User: The target is a ribbon-helix-helix domain-containing protein from Puniceispirillum, possibly just one domain of it, and the binder is a nanobody. What is the binding site like?

Target sequence: MIQKRQKRNVRLAHLRTTIVLEPYIWECISDIMQRESIDLDWFCQEIDKRRQFSSLASSMRIVTLFYFRLLAHSYENSMKKQKAGTPILSAPTTARNPVDHLKSDNLRSAFNRFARNEKRV

Starting nanobody: EVQLLESGGGLVQPGGSLRLSCAASGRTLSNYPMAWFRQAPGKERELVSEIVNPDFTLYADSVKGRFTISRDNSKNTLYLQMNSLKPEDTAVYYCNAFIDDFSKIYDYWGQGTLVTVSS

Here is the predicted structure of the unmutated complex.
Amino acid sequence: MIQKRQKRNVRLAHLRTTIVLEPYIWECISDIMQRESIDLDWFCQEIDKRRQFSSLASSMRIVTLFYFRLLAHSYENSMKKQKAGTPILSAPTTARNPVDHLKSDNLRSAFNRFARNEKRV
Amino acid sequence: EVQLLESGGGLVQPGGSLRLSCAASGRTLSNYPMAWFRQAPGKERELVSEIVNPDFTLYADSVKGRFTISRDNSKNTLYLQMNSLKPEDTAVYYCNAFIDDFSKIYDYWGQGTLVTVSS
């Protein structure tokens, strides 16, 4: 059974474009956006700035995979009974300002890894 | 401005060990990826190991199980422990910091330290 892909319009730096992705990928991207308090236009613009070889749709899949792979490693390290190193000294500021664009280590790392891989050739 | 200074290279016999250090100055790099690359004569520069973030490290297949990357954030220093060295590990080893702070991308390199594995 082939899942119907879904399209969404986004605004890049100089144009609007349409991105077509699988429903589960859109669900994952929505999860990232909620966790990181970012919107879709920003997410796509930052990926577009960093890509060279990959289409924007492919780049979005790749960044999404990097993000959750890095998040999984973060949880694995927390379970090793070390101080996880992520102090929760106060309520997260992102909860009060969803457009604050606070960037976690995992989001930063996902973009950095994508950018390095795009430069690698 | 970031500066990277490698040390710890030298001549070692096969099966031996070396520990490389990369002292960073100008900026705290604890939240950014750092990596070791190497370049043997006549070959392209290749990734040896990378700390992607504090929870995630990568190794080239050729060095897995023999090399260990680590970072001491209090000293702003990256390390590469190299065990069971082989002649094919002979290369100039470079420290790299790739900084993407959402304003600008910076790609800093050290000058390299030579590692020679020879009987």

Advisor: It is mostly helical and rich in positive charge, including the target's Arg50, Arg108, Arg113, Arg116 and Lys119, alongside nonpolar side chains such as Trp42, Leu70 and Phe111. Numbering runs sequentially along each chain, without an antibody scheme. All structures and outcomes here are computed from models of the interface, not measured.

User: What does the binder's Asn31 to His do in CDR1?

Advisor: Predicted binding is stronger. Asn31 only grazes the target's Arg108, whereas His31 makes a backbone hydrogen bond with it. The binder's Phe98 also gains one with the target's Asn112, so the benefit may come from slightly better seating. This candidate becomes the working design.

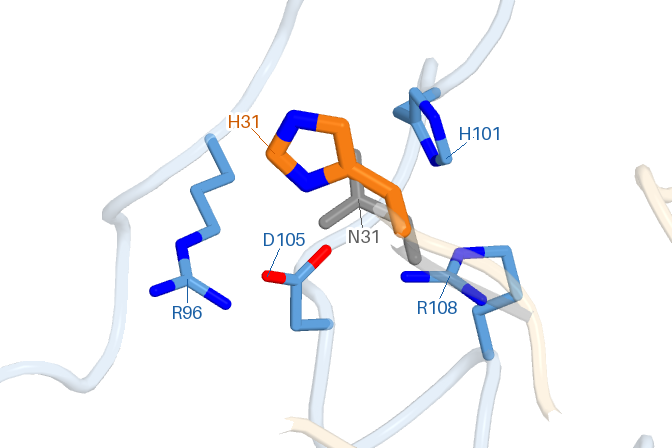
Asn31 to His near the target's Arg96, Asp105 and Arg108, with the old side chain gray, the new one orange and target residues blue. Each close-up shows one of several predicted models, with close polar atoms joined by dashes; the text goes by what most predictions agree on, which may be fewer bonds.

User: What about Phe98 to Leu in CDR3?

Advisor: It is expected to hurt badly. Phe98 lies against the target's Ala115, Arg116 and Lys119, and with leucine no reliable complex emerges. A flat ring probably covers those long side chains better than a smaller, branched group. Phe98 stays.

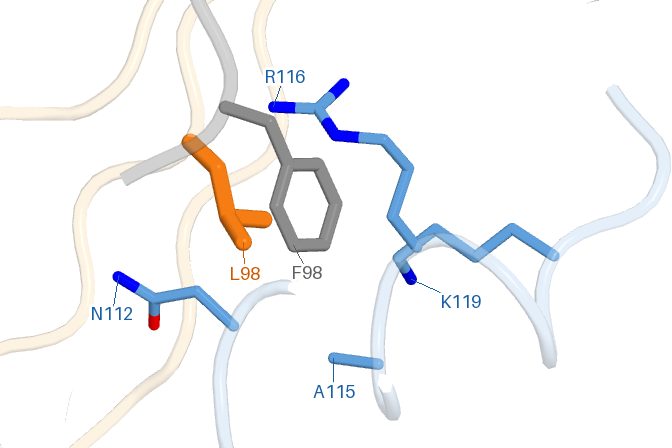
Phe98 to Leu beside the target's Asn112, Ala115, Arg116 and Lys119.

User: Suppose Pro33 to His, Phe56 to Tyr and Asp100 to Trp come together?

Advisor: Predicted binding is far weaker, and the candidate is dropped. In the working design, Pro33 rests on the target's Asn112, Phe56 on its Arg69, Leu70 and His73, and Asp100 forms a salt bridge with its Arg50. All three substitutions add bulk and one removes a charge, but without a dependable model none can be singled out.

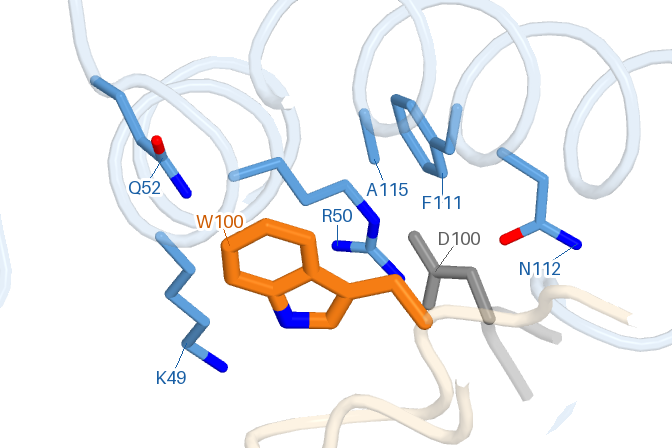
Asp100 to Trp near the target's Arg50, Phe111, Asn112 and Ala115.

User: How does Phe102 to Pro fare in CDR3?

Advisor: It is predicted to be very harmful. The binder's Phe102 nestles among target residues including Trp42, Leu107, Arg108 and Phe111. The candidate has no clear placement, plausibly because proline cannot reach into this patch and also constrains the loop. Phe102 is kept.

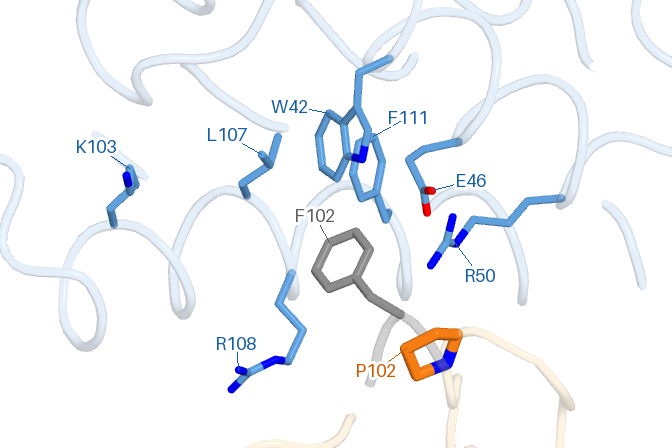
Phe102 to Pro among the target's Trp42, Leu107, Arg108 and Phe111.

User: And Phe98 to Pro?

Advisor: Predicted binding is again much weaker, with no trustworthy complex. Like leucine, proline lacks the aromatic face that covers the target's Arg116 and Lys119. It might also disturb the backbone hydrogen bond to the target's Asn112. The working design is unchanged.

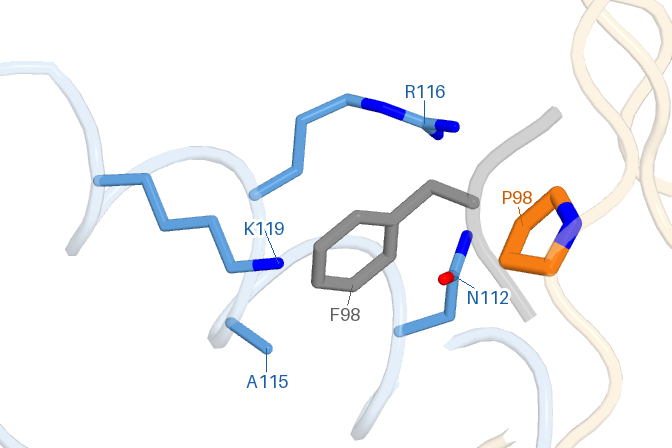
Phe98 to Pro beside the target's Asn112, Ala115, Arg116 and Lys119.

User: What happens with Asp100 to Asn in CDR3?

Advisor: This is expected to hurt greatly, so Asp100 remains. Aspartate pairs with the target's Arg50, and also touches and makes a backbone hydrogen bond with its Asn112. Asparagine is nearly the same shape but neutral, and the binding arrangement becomes uncertain, which suggests that the charge matters.

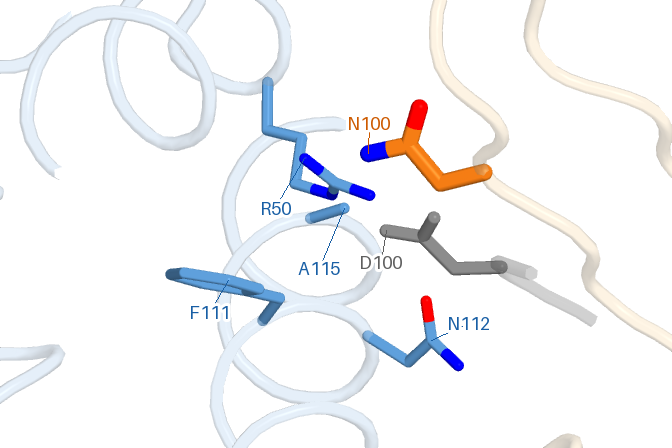
Asp100 to Asn near the target's Arg50 and Asn112.

User: How about Asp100 to His?

Advisor: The prediction is much weaker binding, and it is set aside. Histidine can form hydrogen bonds but offers the target's Arg50 no negative charge. No convincing complex forms, consistent with a need for that salt bridge.

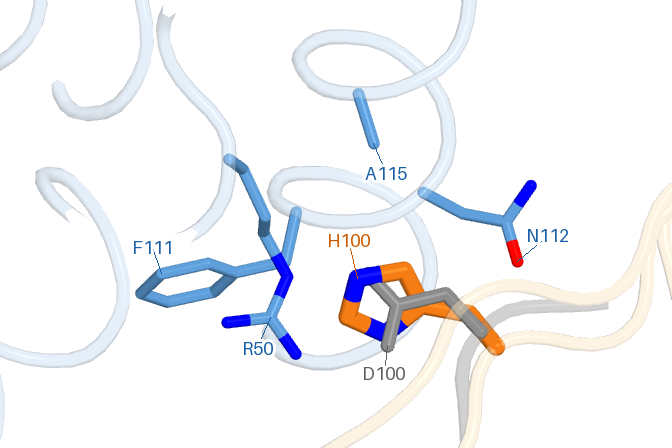
Asp100 to His, laid onto the earlier design's pose, near the target's Arg50 and Asn112.

User: What of Asp100 to Ala, Phe102 to Arg and Ile105 to Leu, all in CDR3?

Advisor: Together they are predicted to be very harmful and are not kept. Alanine removes the partner of the target's Arg50, and arginine replaces a well-packed ring with positive charge near the target's own arginines. Ile105 only brushes the target. The first two are likelier causes, but no reliable structure or single substitution here confirms that.

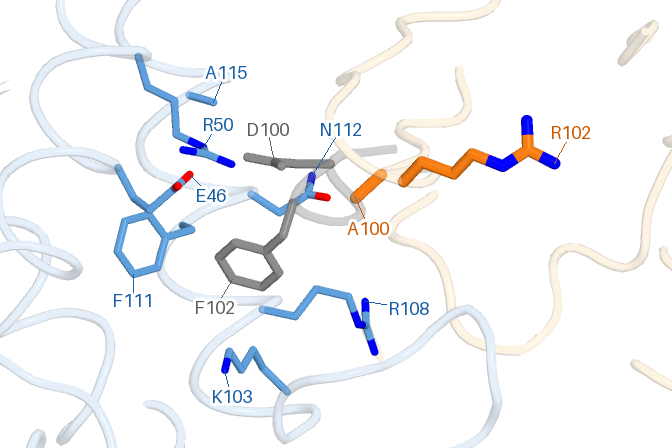
Phe102 to Arg and Asp100 to Ala, laid onto the earlier design's pose, near the target's Arg50, Arg108, Phe111 and Asn112.

User: What does Pro33 to Ser do in CDR1?

Advisor: It is expected to help. Pro33 simply rests on the target's Asn112, while Ser33 hydrogen bonds with its Arg116 through both side chain and backbone. The binder's Asn53 also gains a backbone hydrogen bond with the target's Ser109, although its Asp55 loses contacts with the target's Ser74 and Asn77. A small polar residue seems to suit this spot, and the working design adopts it.

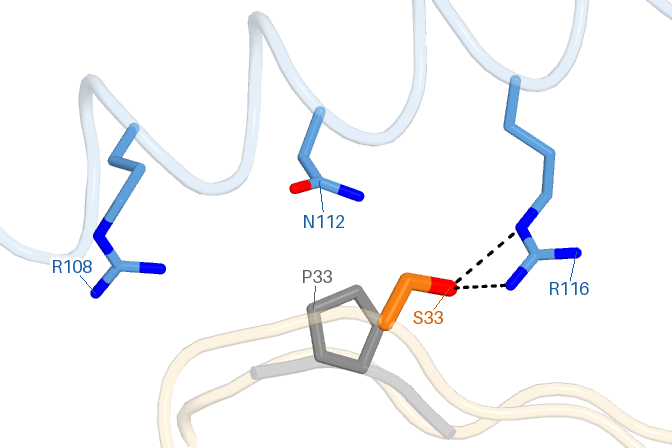
Pro33 to Ser near the target's Arg108, Asn112 and Arg116.

User: And Asp55 to Asn in CDR2, with Ile99 to Tyr and Phe102 to Met in CDR3?

Advisor: Predicted binding is stronger, and all three enter the working design. Asp55 has only marginal contact by now, whereas Asn55 lies against the target's Ser74 and Asn77 and hydrogen bonds with the latter. Ile99 hardly reaches the target, but Tyr99 leans on its Arg108 and hydrogen bonds to the backbone of its Arg96. Flexible, nonpolar Met102 keeps contact with the target's Trp42, Arg108 and Phe111, trading Arg50, Lys103 and Leu107 for the target's Val99 and Leu102.

Elsewhere, the binder's Asp100 gains a backbone hydrogen bond with the target's Arg108, while His31, Tyr32 and Asn53 give up contacts. The credit cannot be divided among the substitutions.

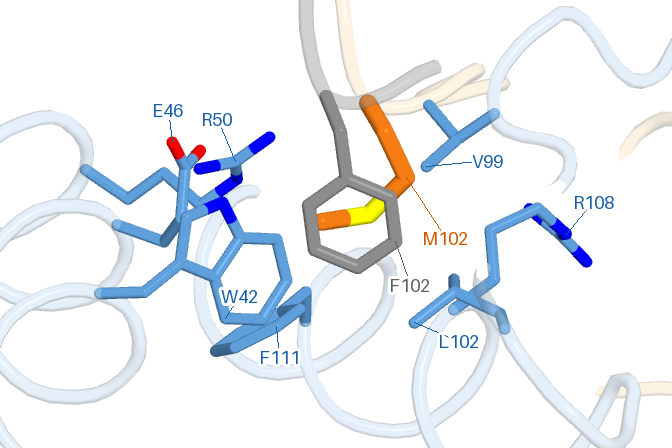
Phe102 to Met among the target's Trp42, Val99, Leu102, Arg108 and Phe111.

User: How does Leu58 to Tyr do in CDR2?

Advisor: It is predicted to be very harmful, so Leu58 stays. Leucine sits against the target's Arg113, which also forms a salt bridge with the binder's Glu50. Tyrosine yields no dependable complex, perhaps because its rigid ring crowds this arrangement.

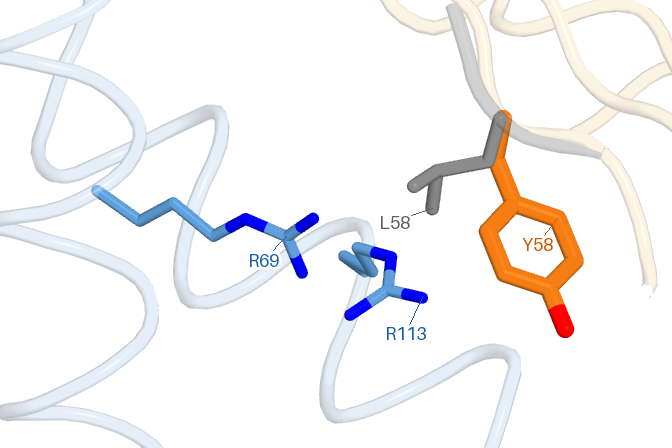
Leu58 to Tyr, laid onto the earlier design's pose, near the target's Arg69 and Arg113.

User: What about Ser33 to Tyr?

Advisor: Much weaker binding is predicted, and serine is retained. Ser33 hydrogen bonds with the target's Arg116, while the tyrosine candidate cannot be placed reliably. Proline and serine both fit here, so space is probably too tight for a large aromatic ring.

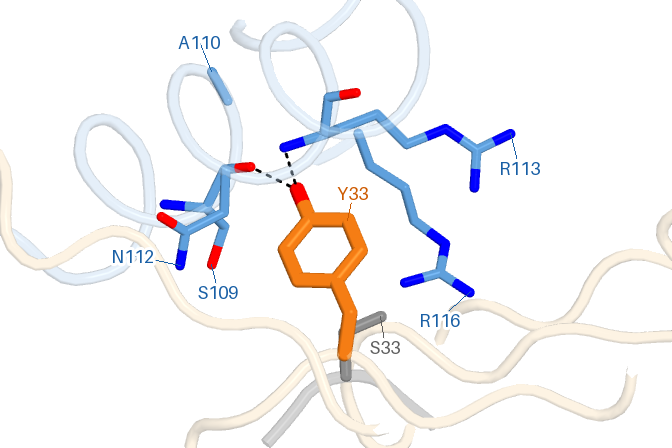
Ser33 to Tyr near the target's Ser109, Asn112, Arg113 and Arg116.

User: And Phe56 to Tyr on its own, in CDR2?

Advisor: That is expected to hurt severely and is not adopted. Phe56 lies on the target's Arg69, Leu70 and His73, and adding just a hydroxyl leaves the complex uncertain. The extra length or polarity may be poorly accommodated, though the contacts do not show why.

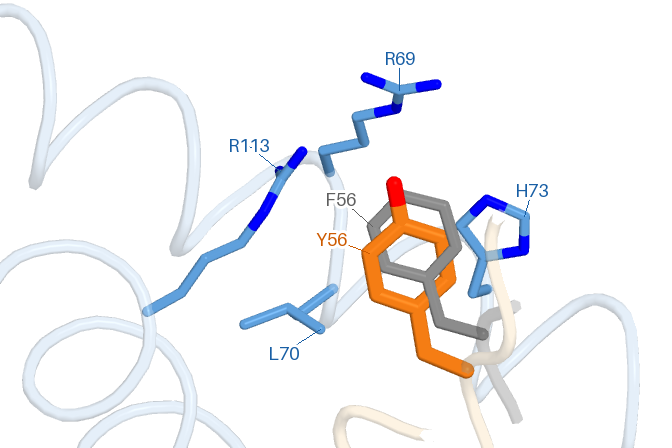
Phe56 to Tyr beside the target's Arg69, Leu70 and His73.

User: What if His31 to Thr, Leu58 to Met and Met102 to Phe are combined?

Advisor: Predicted binding is weaker, so the working design stands. His31 now rests on the target's Arg96, whereas Thr31 only skims its Arg108. Met58 touches the target's Arg113 as leucine does. Phe102 regains the target's Leu107 but loses its Val99 and Leu102, and the binder's Asp100 loses its backbone hydrogen bond with the target's Arg108. New contacts from the binder's Phe37 and Asn53 apparently do not compensate, and no single cause is isolated.

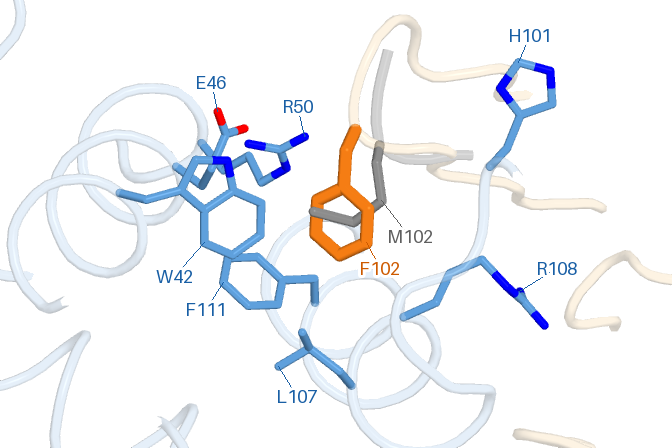
Met102 to Phe among the target's Trp42, Leu107, Arg108 and Phe111.

User: What does His31 to Thr do alone?

Advisor: It is predicted to be harmless, but brings no gain, so His31 stays. Threonine makes no lasting target contact, suggesting that histidine's contact with the target's Arg96 adds little in this design. That points to position 58 or 102 for the previous candidate's decline.

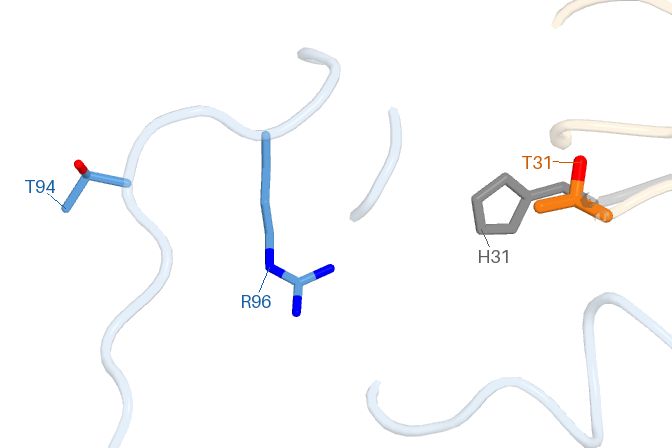
His31 to Thr near the target's Thr94 and Arg96.

User: And His31 to Thr with Phe56 to Tyr and Met102 to Phe?

Advisor: Predicted binding is far weaker, and none is kept. Thr31 again lacks steady contact, and Phe102 again misses the target's Val99 and Leu102. Tyr56 stays on the target's Leu70 and His73 but swaps packing on Arg69 for a hydrogen bond. Its poor showing alone makes it the main suspect, so a new hydrogen bond need not mean a better design.

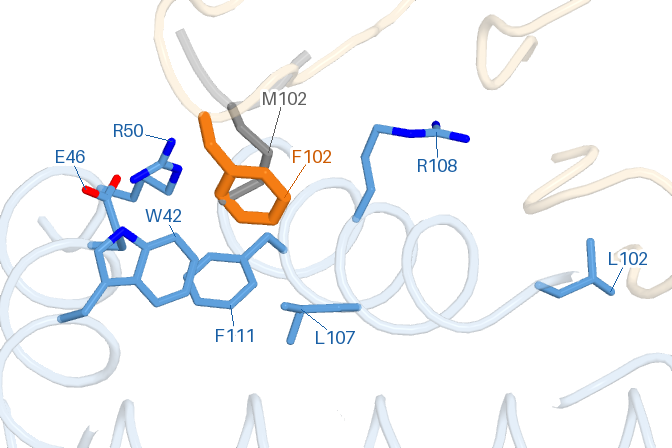
Met102 to Phe near the target's Trp42, Leu107, Arg108 and Phe111.

User: Which design comes out best overall?

Advisor: The one combining Asn31 to His, Pro33 to Ser, Asp55 to Asn, Ile99 to Tyr and Phe102 to Met. Its predicted binding is far stronger than the starting nanobody's, though the modelled interface is only moderately certain.

Final sequence: EVQLLESGGGLVQPGGSLRLSCAASGRTLSHYSMAWFRQAPGKERELVSEIVNPNFTLYADSVKGRFTISRDNSKNTLYLQMNSLKPEDTAVYYCNAFYDDMSKIYDYWGQGTLVTVSS

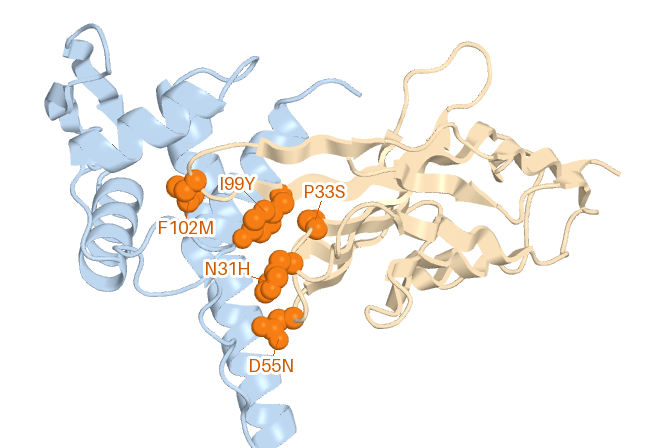
The whole final complex, with the target pale blue, the binder pale orange and side chains that differ from the start as orange spheres.

User: So what does this target want from a binder?

Advisor: The predictions favor negative charges facing its basic residues, especially the binder's Asp100 against the target's Arg50. The binder's Glu50 and Asp107 also form salt bridges, though neither is varied here. They favor phenylalanine at binder positions 56 and 98, a small hydrogen-bonding residue at 33 facing the target's Arg116, and a sizeable nonpolar side chain at 102 against its Trp42 and Phe111. Asn55, Tyr99 and Met102 are supported as a group, while position 31 accepts histidine or threonine.

The predictions argue against removing the binder's charge at 100, putting leucine or proline at 98 or proline at 102, and placing tyrosine at 33, 56 or 58.